Designing a minibinder against a Bacteroidales DUF4890 domain-containing protein

The site on this DUF4890 domain-containing protein from Bacteroidales posed a mixed chemical problem: its leucines and methionines lay among arginines, lysines and glutamines. Covering such a surface means burying nonpolar groups while paying for any polar neighbours pulled out of water.

Target sequence: MKTIMKLWLVAALMLMGTTTISAQNNQRQRLTREELADKQARHIAQTMAFDEATTKQFVETYTACQKEIWALGTRMKGARKQANAQQQTEAEAKQDIARQFERSEKLLQIRQKYYAEYSKFLTQNQIKRVYVLERRMMKRLANHRPARKPGQRQALQMR

Starting binder, a helical protein of 83 residues: SMTLDEVAVYLFIMLQALFAENGPDGDKEDAIWEIVLAVLNADNEEEFEKAMSKLKKALGDFKDEDLKESFYEYLREFFRMSQ

In silico complex, binder last:
């Protein structure tokens, strides 16, 4: 019975093919937040089976959204410094609560803006599935982490 | 086997999951991002281990020790594959 699962694993690995690390021809390619977001967007687009033109638009829109979210964190940076204490005054606690509400409101505004941008080239069902995929990817890590398993090599999970 | 790009996607997802579970503020998120990028861009083992040490300190109060350990293992794998 487990032979079939091994055959699927081997087939998946063979279908992935071998890839050489992209040659940095004596030059280092510096990874940035934007490049990581680009890779994430391309992964979503591949899972959605978007064609090349839709993939390009999706990647551009997704990364623009991520940049706005990052900029929100930077803009609020100084206002939150004092919230780090384990022991807070009542005034500090009140300020922290207000900042949390403000961040939530601005995040919603960004999400609504980019929902409108996605609507220019995706169907509503496609947009819904994109949001489900994002949530599922984060949840999968929480649910599929192995319990401590003596004797099992984690390297097999990466292969 | 996983490609370097696939490992990078997985690392991105893992970091977002750590942030979602622990709720750091924007200043802490930015600081952790700078350290993670230093790990990913390390040119040699000395730089890698230095950045990893800083990262482990920055994530010291984060919950979910199993996710943190997986994250560190994938960062080390990324470094090995980049060599």
């Amino acid at each position: 019975m487990k032979t079939i699962m091994k055959l699927w694993l081997v087939a998946a690995l063979m279908l992935m093919g071998t890839t050489t690390i992209s040659a940095q021809n004596n030059q280092r390619q510096r990874l940035t937040r934007e490049e990581l977001a680009d890779k994430q967007a391309r992964h979503i687009a591949q899972t959605m089976a978007f064609d090349e033109a839709t993939t390009k638009q999706f990647v551009e829109t997704y990364t623009a959204c991520q940049k706005e979210i990052w900029a929100l964190g930077t803009r609020m940076k100084g206002a939150r410094k004092q919230a780090n204490a384990q022991q807070q005054t009542e005034a500090e606690a009140k300020q922290d609560i207000a900042r949390q509400f403000e961040r939530s409101e601005k995040l919603l505004q960004i999400r609504q803006k980019y929902y409108a941008e996605y609507s220019k080239f995706l169907t509503q069902n496609q947009i819904k599935r994109v949001y489900v995929l994002e949530r599922r990817m984060m949840k999968r890590l929480a649910n599929h982490r192995p319990a401590r398993k003596p004797g099992q090599r984690q390297a097999l999970q990466m292969r | 086997s996983m490609t370097l790009d696939e490992v990078a996607v997985y690392l991105f997802i893992m970091l977002q999951a750590l942030f979602a579970e622990n709720g750091p503020d924007g200043d802490k998120e930015d600081a952790i991002w700078e350290i993670v990028l230093a790990v990913l861009n390390a040119d040699n083992e000395e730089e890698f281990e230095k950045a990893m040490s800083k990262l482990k300190k920055a994530l010291g109060d984060f919950k979910d020790e199993d996710l943190k350990e997986s994250f560190y293992e994938y960062l080390r794998e990324f470094f090995r594959m980049s060599q």

All structures and effects described here came from computational prediction, and none was measured. Mutations are always in the binder, and target residues are identified as such.

1. E73S, in helix 4, left predicted affinity about where it was. Neither glutamate nor serine kept a steady contact with the target. The pose shifted, bringing I13 against target Q40 but breaking the salt bridge from D43 to target R28. The starting design remained the running best.

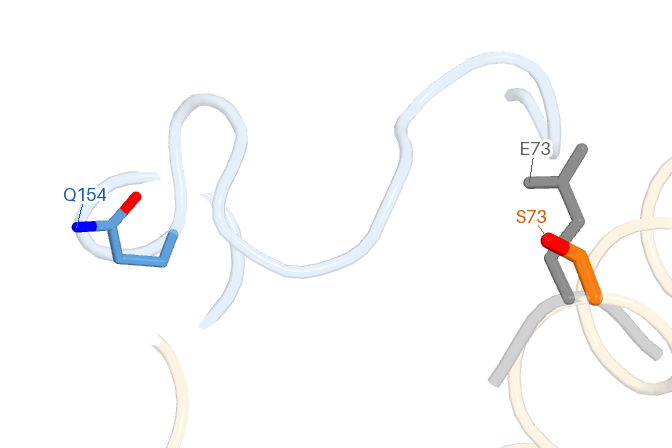
E73S near target Q154, with the old side chain in gray, the new one in orange and the target in blue. Only one of the repeated predictions is pictured each time, with dashes for its possible hydrogen bonds; some don't hold up in repeat predictions, and the text doesn't count them.

2. V36F, in helix 2, was predicted to improve binding. Valine had no lasting contact, whereas the larger ring just reached target L36. That contact was light, so the benefit may have come from the accompanying shift in pose: I13 met target Q40, Y74 met target H144, and E29 replaced D30 as the salt-bridge partner of target R33. V36F was carried forward.

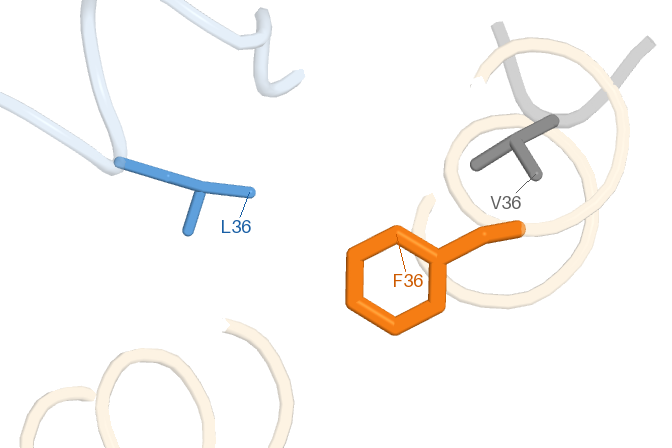
V36F beside target L36.

3. With V9H, in helix 1, predicted affinity fell sharply. Valine had packed against target K39 and Q40. Histidine lay against target Q40 and H43 instead, and D5 also lost its packing with target K39. A larger, polar ring probably fitted poorly where a compact side chain had rested, and valine stayed.

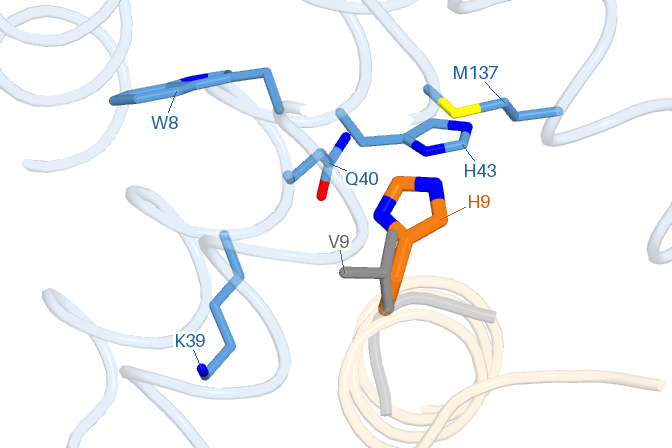
V9H among target K39, Q40, H43 and M137.

4. N41L, in helix 2, gave a far poorer predicted binder. Asparagine had rested against target R30 and hydrogen-bonded to the backbone of target L31. Leucine is similar in size, but its side chain cannot make that bond. This is a plausible cause, though the mutant could not be placed reliably enough to inspect its contacts.

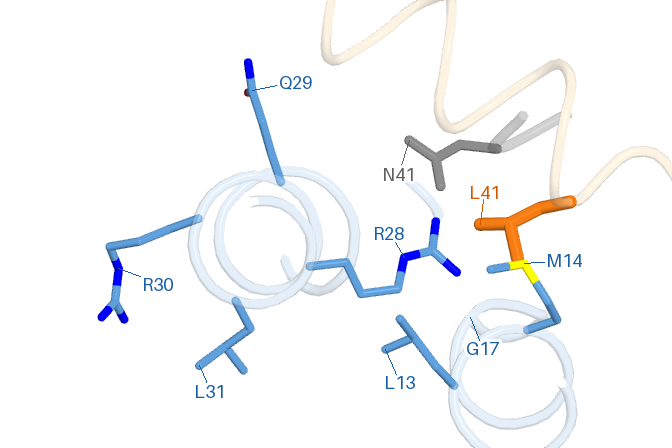
N41L with target R28, Q29, R30 and L31.

5. D5Y, in helix 1, was predicted to destabilize the complex severely. Aspartate had both packed against target K39 and formed a salt bridge with it. Tyrosine kept the packing and reached target Q27 and L31, while Y74 left target H144 as the pose moved. The extra surface apparently could not replace the charge pair.

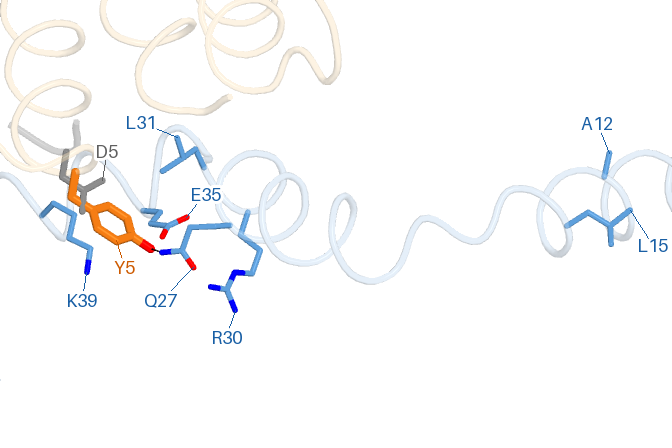
D5Y with target Q27, L31, E35 and K39.

6. After N41W and S70W, in helices 2 and 4, the modelled interface deteriorated greatly. N41W removed the amide that bonded to the backbone of target L31, and S70W put a bulky ring where serine had touched target R145. No reliable pose emerged. The result agreed with N41L, but either tryptophan could have contributed.

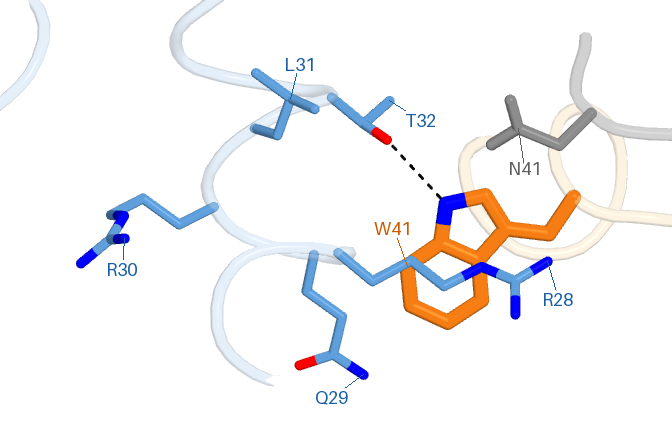
N41W beside the target stretch from R28 to T32.

7. D5W was predicted to impair binding. Tryptophan still lay against target K39, but the salt bridge was gone. In the shifted pose, F12 reached target R33 and F78 reached target L31, perhaps making the loss milder than with tyrosine. Both aromatic replacements suggested that the negative charge mattered here, and D5 was retained.

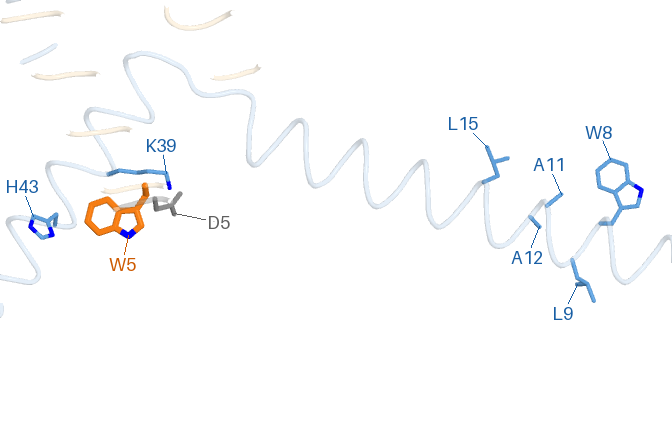
D5W with target W8, L15, K39 and H43.

8. M14K, in helix 1, made no clear difference to predicted binding. Methionine had packed against target L141, while lysine only grazed target L141 and H144. The methionine contact therefore seemed dispensable, possibly because a flexible lysine could keep its charge in water. The running best was unchanged.

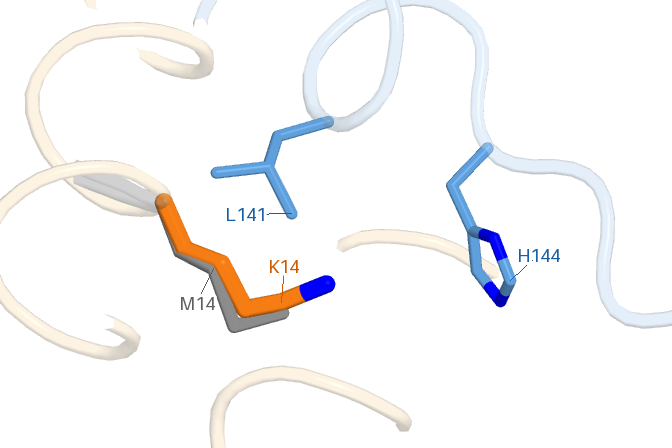
M14K near target L141 and H144, with the old binder overlaid on the new pose.

9. Combining A20I in helix 1 with M81V in helix 4 produced a poorer predicted binder. Neither original residue had a steady target partner. I20 now touched target M138, and V81 touched target M16 and I21. The binder shifted and gained other contacts, but I13 lost target M138 and Y74 lost target H144. New packing may have displaced more useful packing, although the two mutations could not be judged separately.

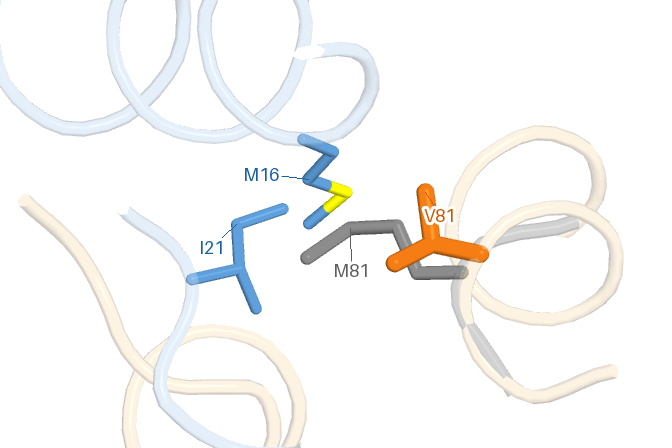
M81V near target M16 and I21, with the old binder overlaid on the new pose.

10. With I13V and A17I, one turn apart on helix 1, predicted affinity rose. The smaller V13 gave up target Q40 but held on to target M137, M138 and L141. Alanine at position 17 had only brushed target M138, whereas isoleucine packed against target M138, L141 and A142. As the pose adjusted, L40 met target L36 and F78 met target L31. Moving bulk along the helix probably matched this hydrophobic patch better, but neither mutation was tested alone. Both joined V36F in the running best.

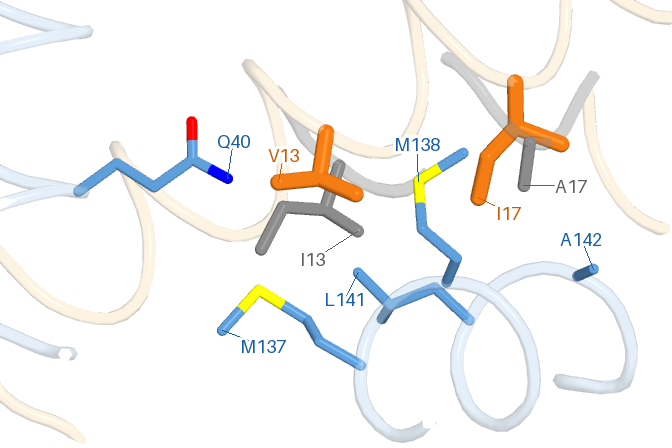
I13V and A17I with target Q40, M137, M138, L141 and A142.

11. E77K, in helix 4, was predicted to destabilize the complex. Neither side chain had a persistent target contact, so direct interactions did not explain the result. The pose moved and E69 lost its packing with target P146. Reversing a negative charge may have been unfavorable against so basic a target.

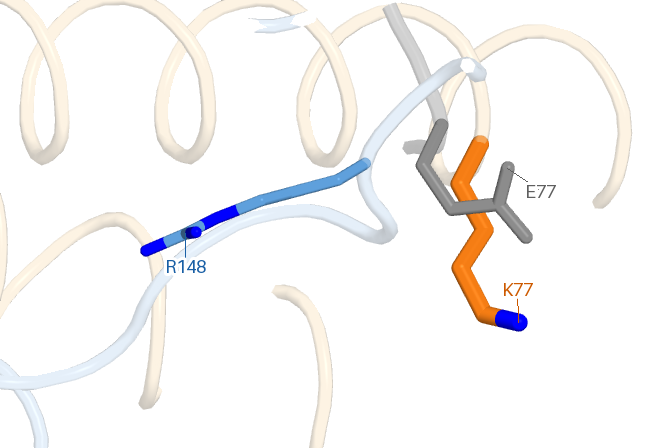
E77K and target R148.

12. S82T, also in helix 4, left the modelled interface essentially as good as before. Neither serine nor threonine engaged the target consistently, so the added methyl group presumably had nothing to pack against. The mutation was not kept.

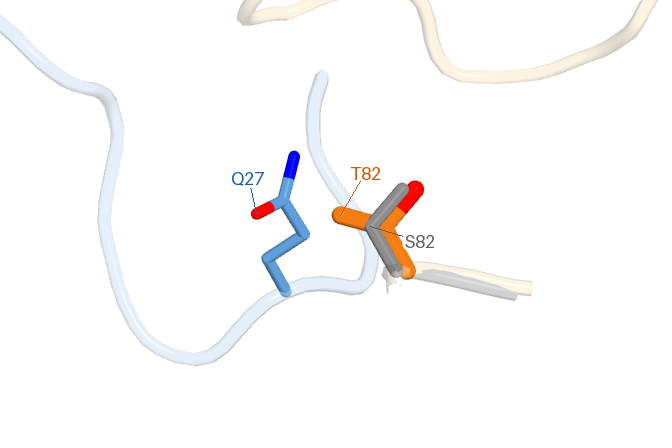
S82T and target Q27, with the old binder overlaid on the new pose.

13. G26Y in helix 2 and F78L in helix 4 together were predicted to impair binding greatly. Glycine had skimmed target M76 and K77, and tyrosine only skimmed the latter. Leucine lost the packing that F78 had made with target L31. New polar contacts in the shifted pose, including a salt bridge from D43 to target R30, did not compensate. Losing the ring, replacing the glycine, or both could have been responsible.

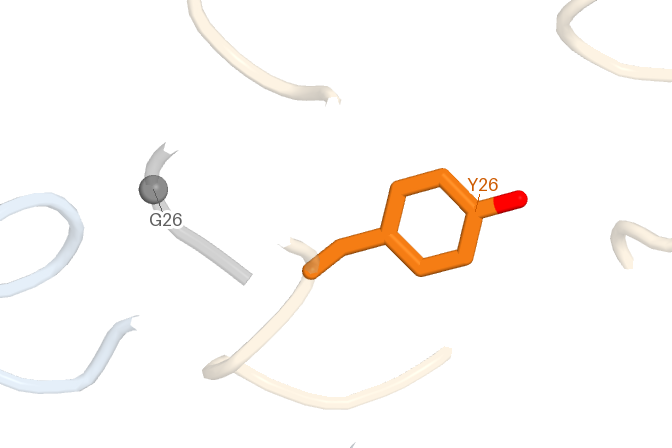
G26Y, with the old binder overlaid on the new pose and no target residue near enough to draw.

14. F12Y, in helix 1, yielded a better predicted binder. The ring kept its packing against target L36, A37 and Q40 and added target W70, while the new hydroxyl hydrogen-bonded to target Q66 and W70. Tyrosine likely suited this spot because it preserved the nonpolar fit and reached polar partners at the tip of the ring. F12Y was carried forward.

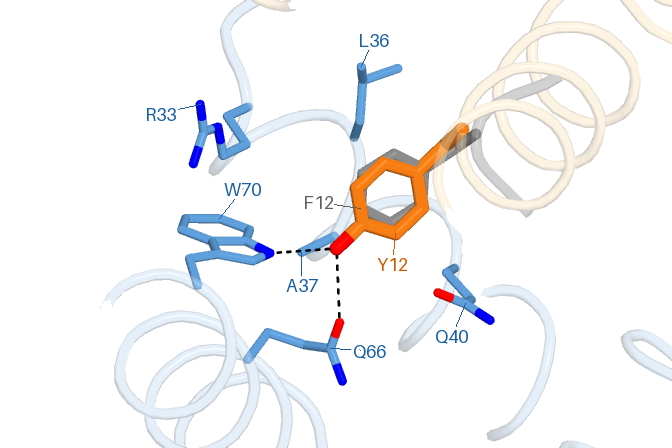
F12Y among target L36, A37, Q40, Q66 and W70.

15. Predicted affinity after E29T, in helix 2, fell. Glutamate had made glancing contact with target G73 and T74, which the shorter threonine did not maintain. D27 gained a salt bridge with target K77, but Y12 lost both its hydrogen bond and its packing with target W70. E29 may thus have supported the tyrosine site indirectly.

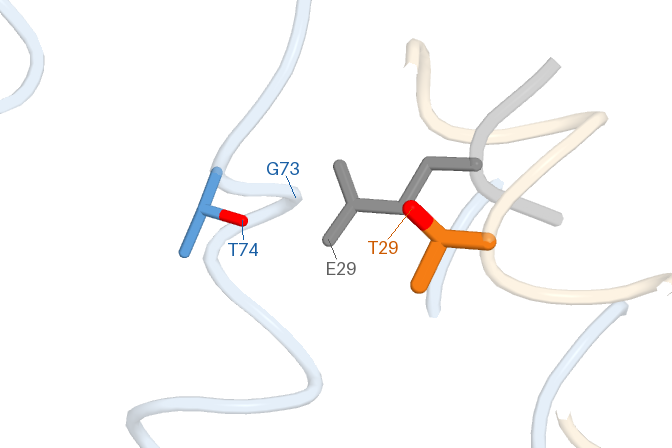
E29T near target G73 and T74.

16. With A8I in helix 1 and D66F in helix 4, the modelled interface deteriorated. Alanine had lightly touched target L36 and K39, and isoleucine packed against the latter. Position 66 traded a faint contact with target R145 for packing against target H144. The pose shifted, however, separating Y12 from target W70 and F78 from target L31. Those losses probably outweighed the local gains, though neither mutation could be singled out.

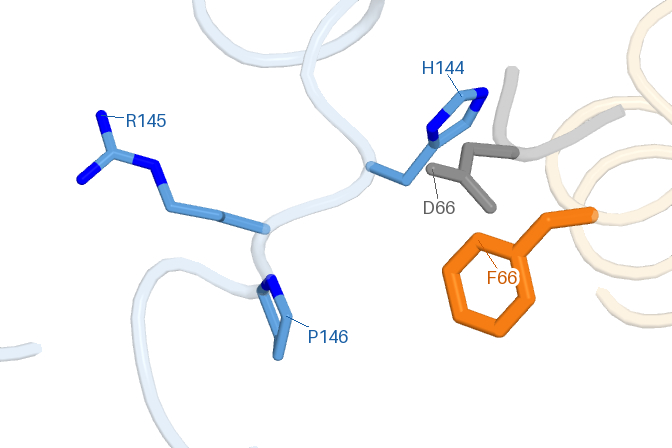
D66F beside target H144, R145 and P146.

The best design overall came from trial 14. It carried F12Y, I13V, A17I and V36F, had a confidently modelled interface, and was a far better predicted binder than the start.

Final sequence: SMTLDEVAVYLYVMLQILFAENGPDGDKEDAIWEIFLAVLNADNEEEFEKAMSKLKKALGDFKDEDLKESFYEYLREFFRMSQ

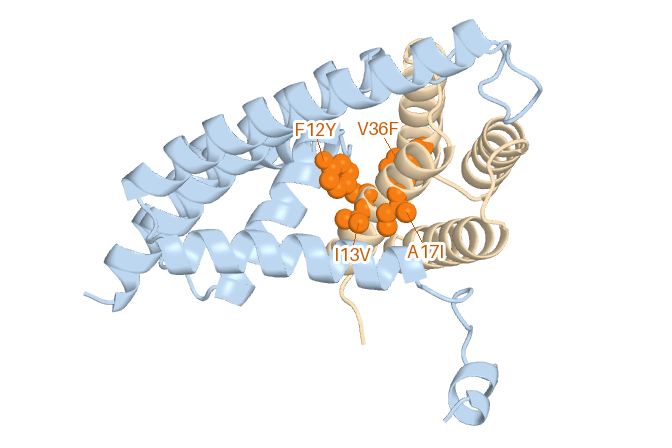
The final complex, with the target in pale blue, the binder in pale orange and the mutated side chains as orange spheres.

On helix 1, the predictions favored an acidic residue at position 5 for target K39, a compact nonpolar residue at 9, and tyrosine at 12 to pack against target L36 while bonding to target Q66 and W70. Valine at 13 and isoleucine at 17, as a pair, suited the hydrophobic patch around target M138 and L141. On helix 2, they favored phenylalanine at 36 against target L36 and asparagine at 41 for the backbone of target L31, whose side chain was covered by binder L40 and F78.

The predictions argued against trading the polar interactions at positions 5 and 41 for hydrophobic bulk, putting histidine at 9, shortening E29 or making position 77 positive. Added packing was a poor guide by itself, especially when it drew Y12 and F78 away from their target partners.